Nanobody mutations against a PA2169 family four-helix-bundle protein

The target is a PA2169 family four-helix-bundle protein from Methylococcaceae: MTNEETISVLNDLIEVSKDGEREFHDCAEEVTDPELLNFFTKTSQRCAEGAAMLQEQVRRLGGEPETEGSFSGAAHRMWVNLKSAVTGADKTSILKECERGEQHAVEAYEKALQEDLPPDVREMVEMQHNGVIANMERVHTLLQGQMQQ

The starting nanobody, numbered sequentially along its chain: QVQLVETGGGLVQPGGSLRLSCTASGFFFGLYSMNWVRQAPGKGLEWLSGITGIASITRYADSVKGRFTISRDNAKNTLYLQMNSLQPDDTAVYFCAKSRSSAAKGLPGLSGIDYWGQGTQVTVSS

Structure prediction before any mutation:
Amino acid sequence: MTNEETISVLNDLIEVSKDGEREFHDCAEEVTDPELLNFFTKTSQRCAEGAAMLQEQVRRLGGEPETEGSFSGAAHRMWVNLKSAVTGADKTSILKECERGEQHAVEAYEKALQEDLPPDVREMVEMQHNGVIANMERVHTLLQGQMQQ
Amino acid sequence: QVQLVETGGGLVQPGGSLRLSCTASGFFFGLYSMNWVRQAPGKGLEWLSGITGIASITRYADSVKGRFTISRDNAKNTLYLQMNSLQPDDTAVYFCAKSRSSAAKGLPGLSGIDYWGQGTQVTVSS
Repeated sequence: MTNEETISVLNDLIEVSKDGEREFHDCAEEVTDPELLNFFTKTSQRCAEGAAMLQEQVRRLGGEPETEGSFSGAAHRMWVNLKSAVTGADKTSILKECERGEQHAVEAYEKALQEDLPPDVREMVEMQHNGVIANMERVHTLLQGQMQQ
Repeated sequence: QVQLVETGGGLVQPGGSLRLSCTASGFFFGLYSMNWVRQAPGKGLEWLSGITGIASITRYADSVKGRFTISRDNAKNTLYLQMNSLQPDDTAVYFCAKSRSSAAKGLPGLSGIDYWGQGTQVTVSS
């Protein structure tokens, strides 16, 4: 892949990561459940750290990194649903919307990893993808605990 | 306990078709890449096809491209392999296999597979 093609893939992931950082941060400010507060806070931090790492790679390739999320389209509607669930304070509903929101991030990483990324870039993107998967598995485990009560 | 159970094998005539199924349990099926691998009598393992979790992006070995179709139904925790235009050299035990990674780019070879089914026999003979 050319540097420009690689930069384009990384900027798509930066956009997704910045959306997640902002939305999980905003949800952390409104939730009262300690478990969800911890989850949203840590997830927002992971998104911010992931975006910073991707931005550094874009700069190393000679590109201009994205600094903002895209607050439109299907991704925006998914995050609106999460915010509405947080306002309702129903833990099961909040976790279900969180699962839906994170699926967008998982899908973006799956698509990026189908590209012929440079080996060092691929390794970093794989590491971030594994982190998103672990987060989804934690959400799934929390949902299973709620539904068995 | 991760479990993968293959079904749908059997005896088929050359040119025939079979559909294999693999029912998965014990893990979040939709997050992981899944694979079909076969072992012909007296031969090594041959990776055939892979499919990613959420986006369901597929890849195929050259030996089966155009004849075999991998698919998944994440709501039913089931992986499928539709096999058309079967020939005697497709005779093998067919395995369902889970990747430890959710985004394994249809890895040629078997690295990254952490769990295997028991296999189902497919025999193509007149």

The structures and binding effects described here are plausible, but all are computed and none measured.

If the binder is given Y32→P/I54→V, it is predicted to bind the target worse. In CDR1, Y32 hydrogen-bonds to target E137, while I54 in CDR2 rests against target V106 and E110. Proline cannot make that hydrogen bond and valine has less reach, so either could be responsible. Only improvements are carried forward, and the starting design stays.

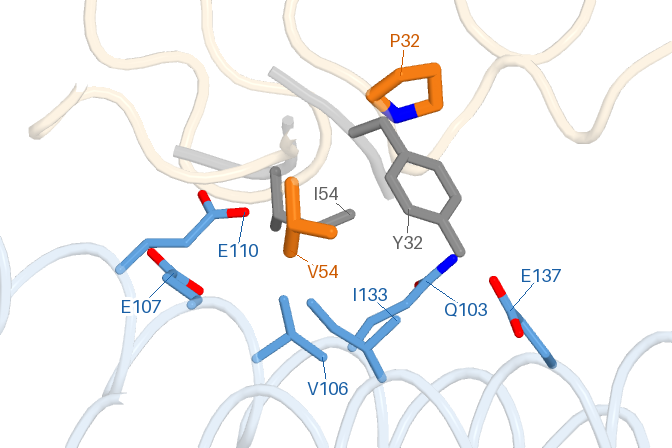
I54→V/Y32→P near target V106, E110 and E137, with old side chains gray, new ones orange and target residues blue. These views use one predicted model apiece and draw its polar contacts as dashes; only those that persist from model to model count as bonds in the text.

With A55→R in place, the target is predicted to be engaged far worse than by the starting design. A55 in CDR2 lies against target E110 and hydrogen-bonds to it through the backbone. Arginine might seem a natural partner for glutamate, but the variant has no reliable placement, suggesting that size matters more than charge here.

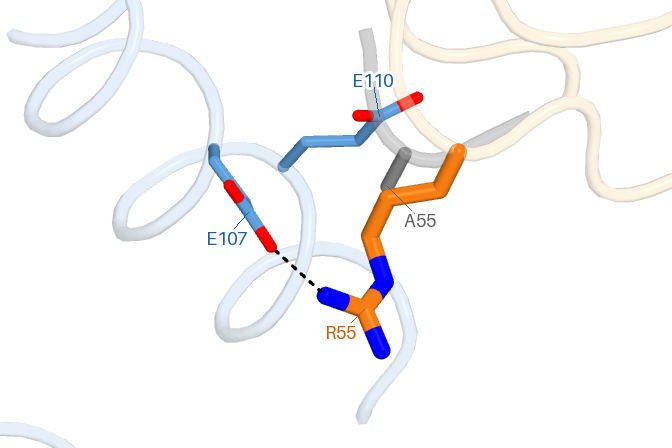
A55→R beside target E107 and E110.

If G30→M goes ahead, the starting design is expected to be outperformed. The CDR1 glycine has no lasting contact, whereas methionine reaches target Q103. Binder L31 also picks up target V106, although binder Y32 stops packing against target E137. The added nonpolar surface probably outweighs that loss, and this becomes the best design so far.

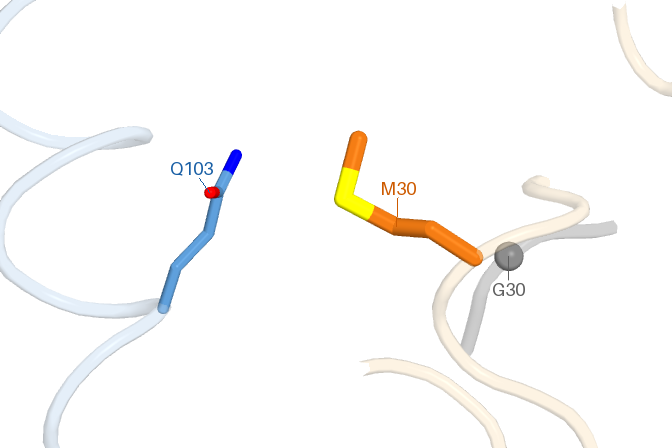
G30→M beside target Q103.

Given F28→I, the binder is predicted to bind far worse. The F28 ring in CDR1 spreads across target E99, M136, E137 and H140. With isoleucine no convincing complex emerges, presumably because a smaller, branched side chain cannot cover the same patch.

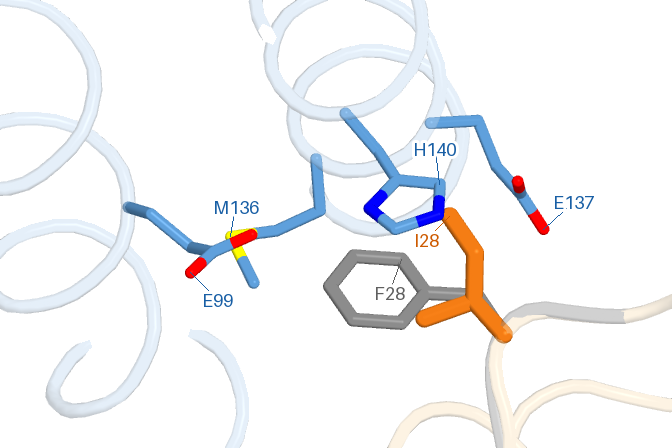
F28→I overlaid on the earlier design's pose, near target E99, M136, E137 and H140.

With A55→M, predicted engagement is worse than for the best design so far. Methionine keeps alanine's contacts with target E110 and K111 and adds E107. In CDR1, however, M30 loses target Q103 and L31 loses target V106, as though making room in one loop displaces its neighbor.

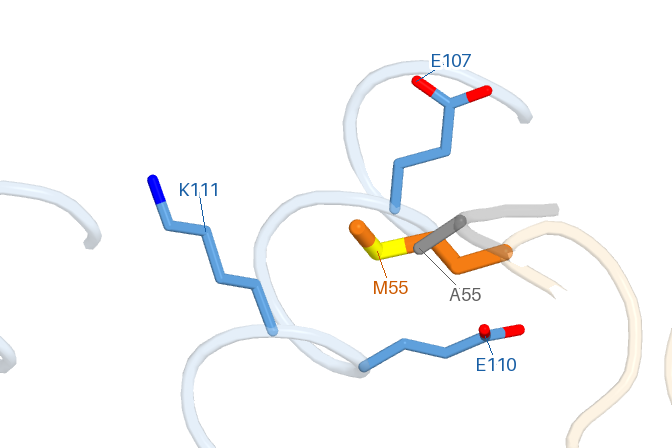
A55→M among target E107, E110 and K111.

If F28→L/A55→H goes ahead, the best design so far is expected to remain much the better binder. The pair removes the ring lying against target M136 and H140 and puts bulk beside target E110. The variant cannot be placed with confidence, and since both positions have already proved sensitive, neither mutation can be singled out.

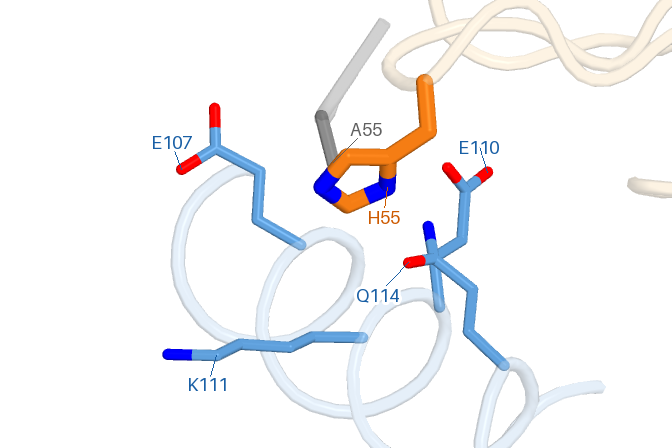
A55→H near target E107, E110, K111 and Q114.

If the binder receives A103→K, it is predicted to bind worse. A103 in CDR3 nestles against target L113, with a backbone hydrogen bond to target Q114. The new contacts are uncertain, but a long, charged side chain may be hard to accommodate where the backbone comes so close.

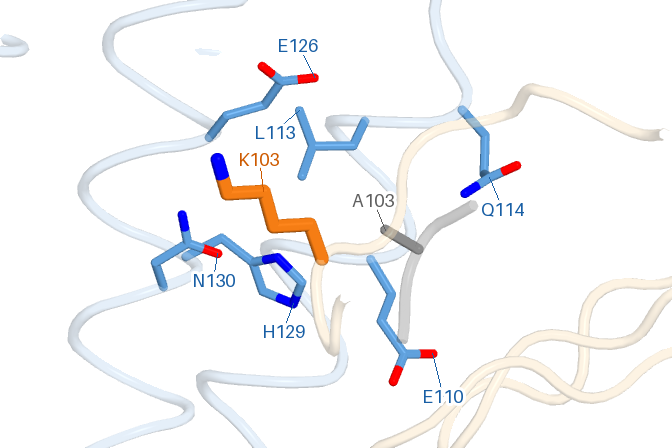
A103→K overlaid on the earlier design's pose, near target L113, Q114 and E126.

With F28→K in place, the modelled engagement is far worse. Lysine could in principle pair with target E99 or E137, yet no dependable binding arrangement appears. As with isoleucine, the likely problem is the loss of a broad, flat ring against target M136 and H140.

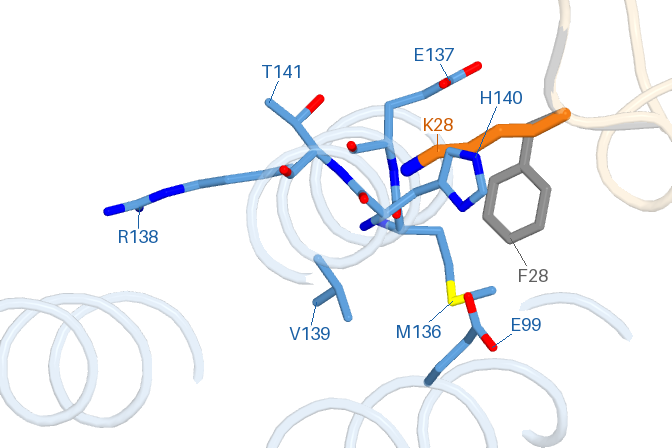
F28→K overlaid on the earlier design's pose, near target E99, M136, E137 and H140.

If K105→Q is made, the best design so far is predicted to stay well ahead. K105 in CDR3 only grazes target L113, Q114 and E115, but the glutamine variant finds no clear seat on the target. Such light contacts do not explain so large a loss.

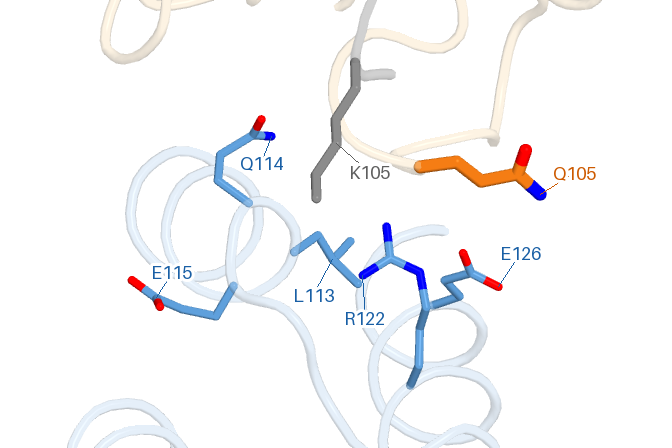
K105→Q overlaid on the earlier design's pose, near target L113, Q114, E115 and R122.

Given S56→T, the binder is computed to bind far worse. S56 in CDR2 just brushes target E110, and with threonine the complex becomes uncertain. The extra methyl might disturb the turn that presents the neighboring backbone to that glutamate, though the contacts do not establish this.

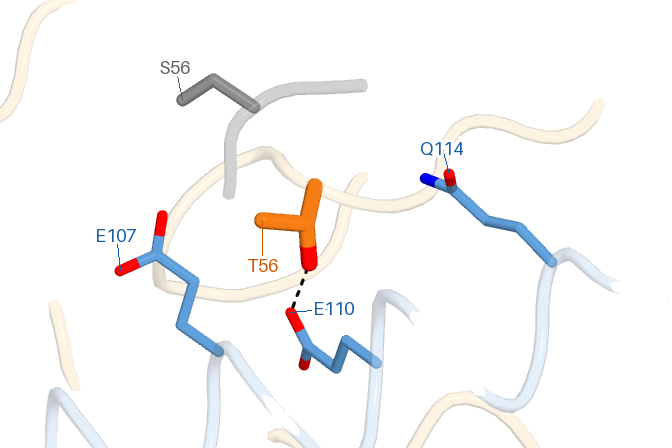
S56→T near target E107, E110 and Q114.

With M30→D in place, the target is expected to be engaged far worse than by the best design so far. The methionine that leans on target Q103 is gone, and no trustworthy pose remains. Aspartate offers little packing surface and brings negative charge toward an already acidic face, both plausible penalties.

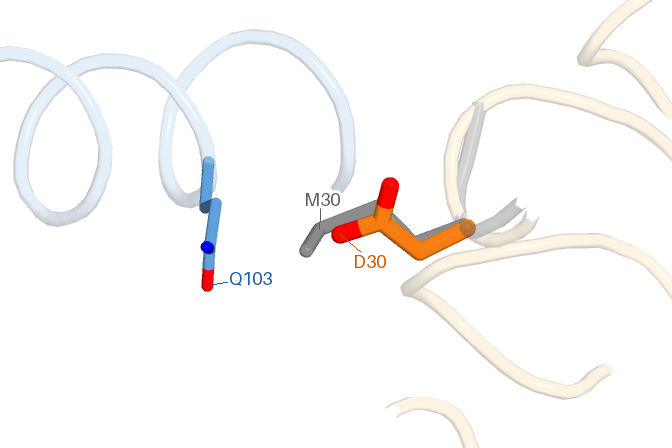
M30→D overlaid on the earlier design's pose, beside target Q103.

If I57→E goes ahead, the best design so far is predicted to be the better binder by a wide margin. I57 in CDR2 lies along target K111 and Q114. One could imagine a salt bridge to that lysine, but the variant does not settle convincingly. Nonpolar contact with the stems of those side chains appears more useful.

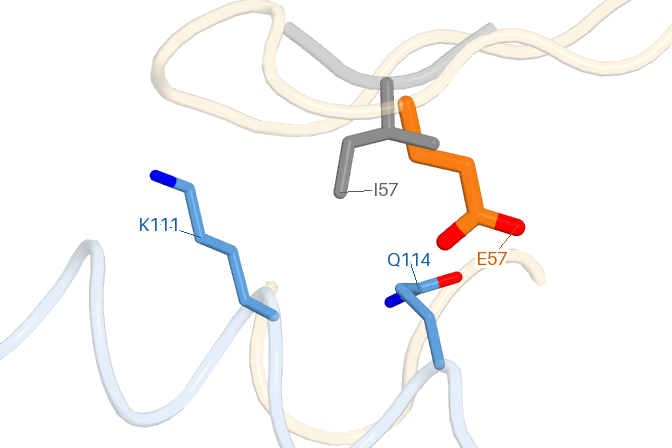
I57→E overlaid on the earlier design's pose, beside target K111 and Q114.

If the binder is given I54→L/A103→V, it is expected to bind far worse. Binder I54 fits against target Q103, V106 and E107, and binder A103 against target L113. Both replacements stay hydrophobic, yet the complex is poorly defined, which points to shape at one or both positions.

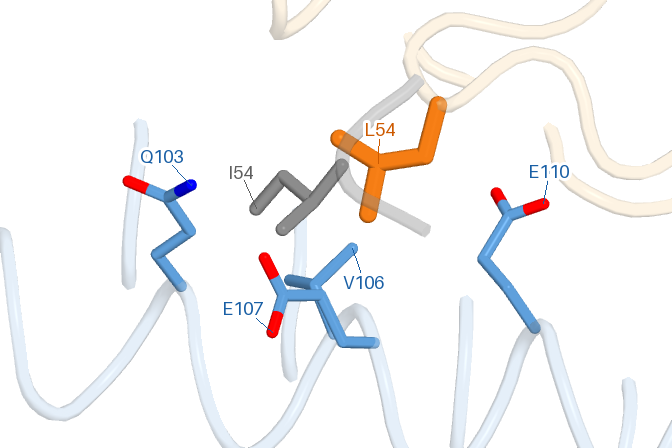
I54→L among target Q103, V106, E107 and E110.

With K105→P in place, the target is predicted to be engaged better than by the best design so far. Proline only skims target Q114, one of the residues lysine grazed, so contacts do not explain the gain. Nor does charge removal alone, given the glutamine result. Proline may instead hold CDR3 in a useful shape, and it is carried forward with M30.

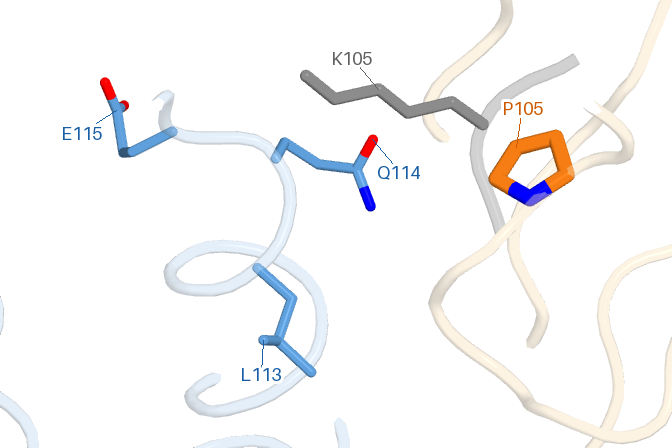
K105→P near target L113, Q114 and E115.

If S101→P/P108→D goes ahead, the best design so far is expected to be outperformed. In CDR3, position 101 trades a faint contact with target H129 for faint ones with N130 and I133, while D108 comes just within reach of target R122, where proline had no steady partner. Binder S102 now packs against target E126 and hydrogen-bonds to its backbone, and binder T52 meets target Q114. In exchange, binder F28, L31 and S102 lose their packing with target E99, I133 and E110, respectively. The loop may be better seated, but neither mutation can be credited alone. Both are kept.

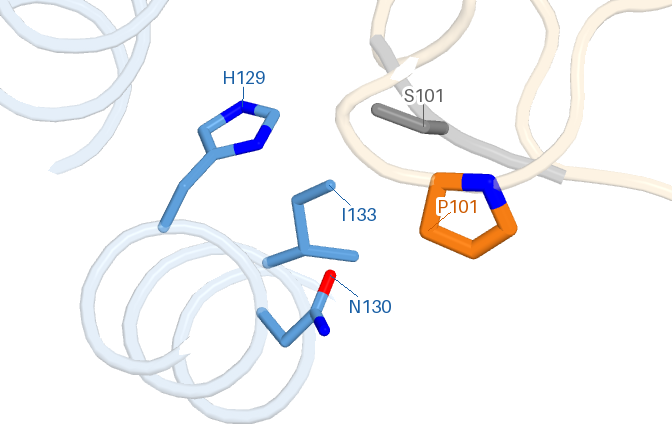
S101→P near target H129, N130 and I133.

Given T52→Y, the binder is expected to bind worse. Tyrosine at this CDR2 position keeps threonine's contact with target Q114 and adds E110, and binder R59 gains a hydrogen bond to target Q114. Binder A55 comes away from target K111, however, so the ring may be nudging the loop out of place.

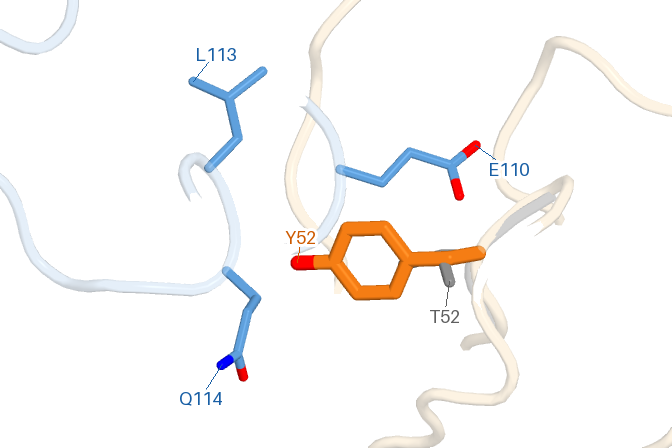
T52→Y near target E110, L113 and Q114.

With T52→S in place, predicted engagement is far worse than for the best design so far. Serine exchanges packing against target Q114 for a hydrogen bond to target E110, and binder D108 forms a salt bridge with target R122. Those contacts do not readily explain the drop. Taken with the tyrosine trial, it suggests that threonine's compact, branched shape suits the site.

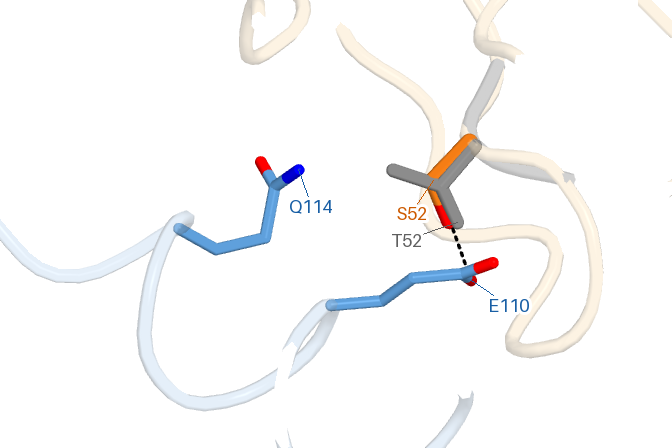
T52→S beside target E110 and Q114.

The best design overall carries G30→M/S101→P/K105→P/P108→D. It has a confidently modelled interface and is predicted to bind far better than the start: QVQLVETGGGLVQPGGSLRLSCTASGFFFMLYSMNWVRQAPGKGLEWLSGITGIASITRYADSVKGRFTISRDNAKNTLYLQMNSLQPDDTAVYFCAKSRPSAAPGLDGLSGIDYWGQGTQVTVSS

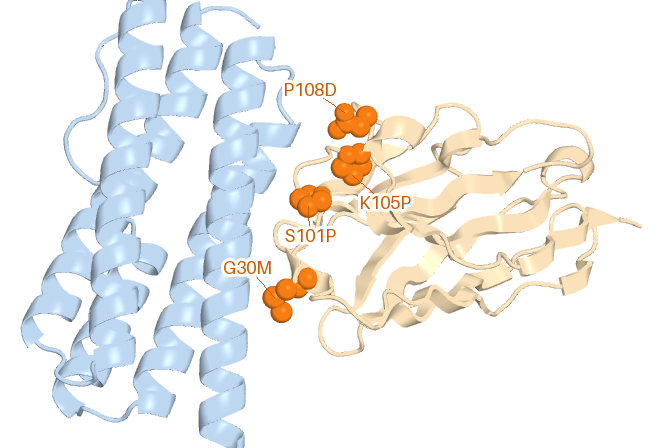
The whole final complex, with the target pale blue, the binder pale orange and side chains that differ from the start as orange spheres.

Although this helical face is rich in glutamate, the predictions favor closely fitted, uncharged side chains at the main contacts. In CDR1 that means an aromatic F28 against target M136 and H140, a long nonpolar M30 on target Q103, L31 against target V106 and M136, and Y32 hydrogen-bonding to target E137. In CDR2, I54 and a small A55 offer their backbone to target E110, flanked by a compact T52, a serine at 56 and a hydrophobic I57 along target K111 and Q114. In CDR3 they favor S102 hydrogen-bonding to target E126, H129 and N130, a small residue at 103, proline at 105, and P101 together with D108.

The predictions argue against removing the binder's ring at 28, adding bulk at 55 or 103, or placing acids at 30 or 57. Introducing a charge at a packing position just because an opposite charge lies nearby does not pay off in these trials, and at 52 and 56 even a difference of one methyl group carries a large predicted cost.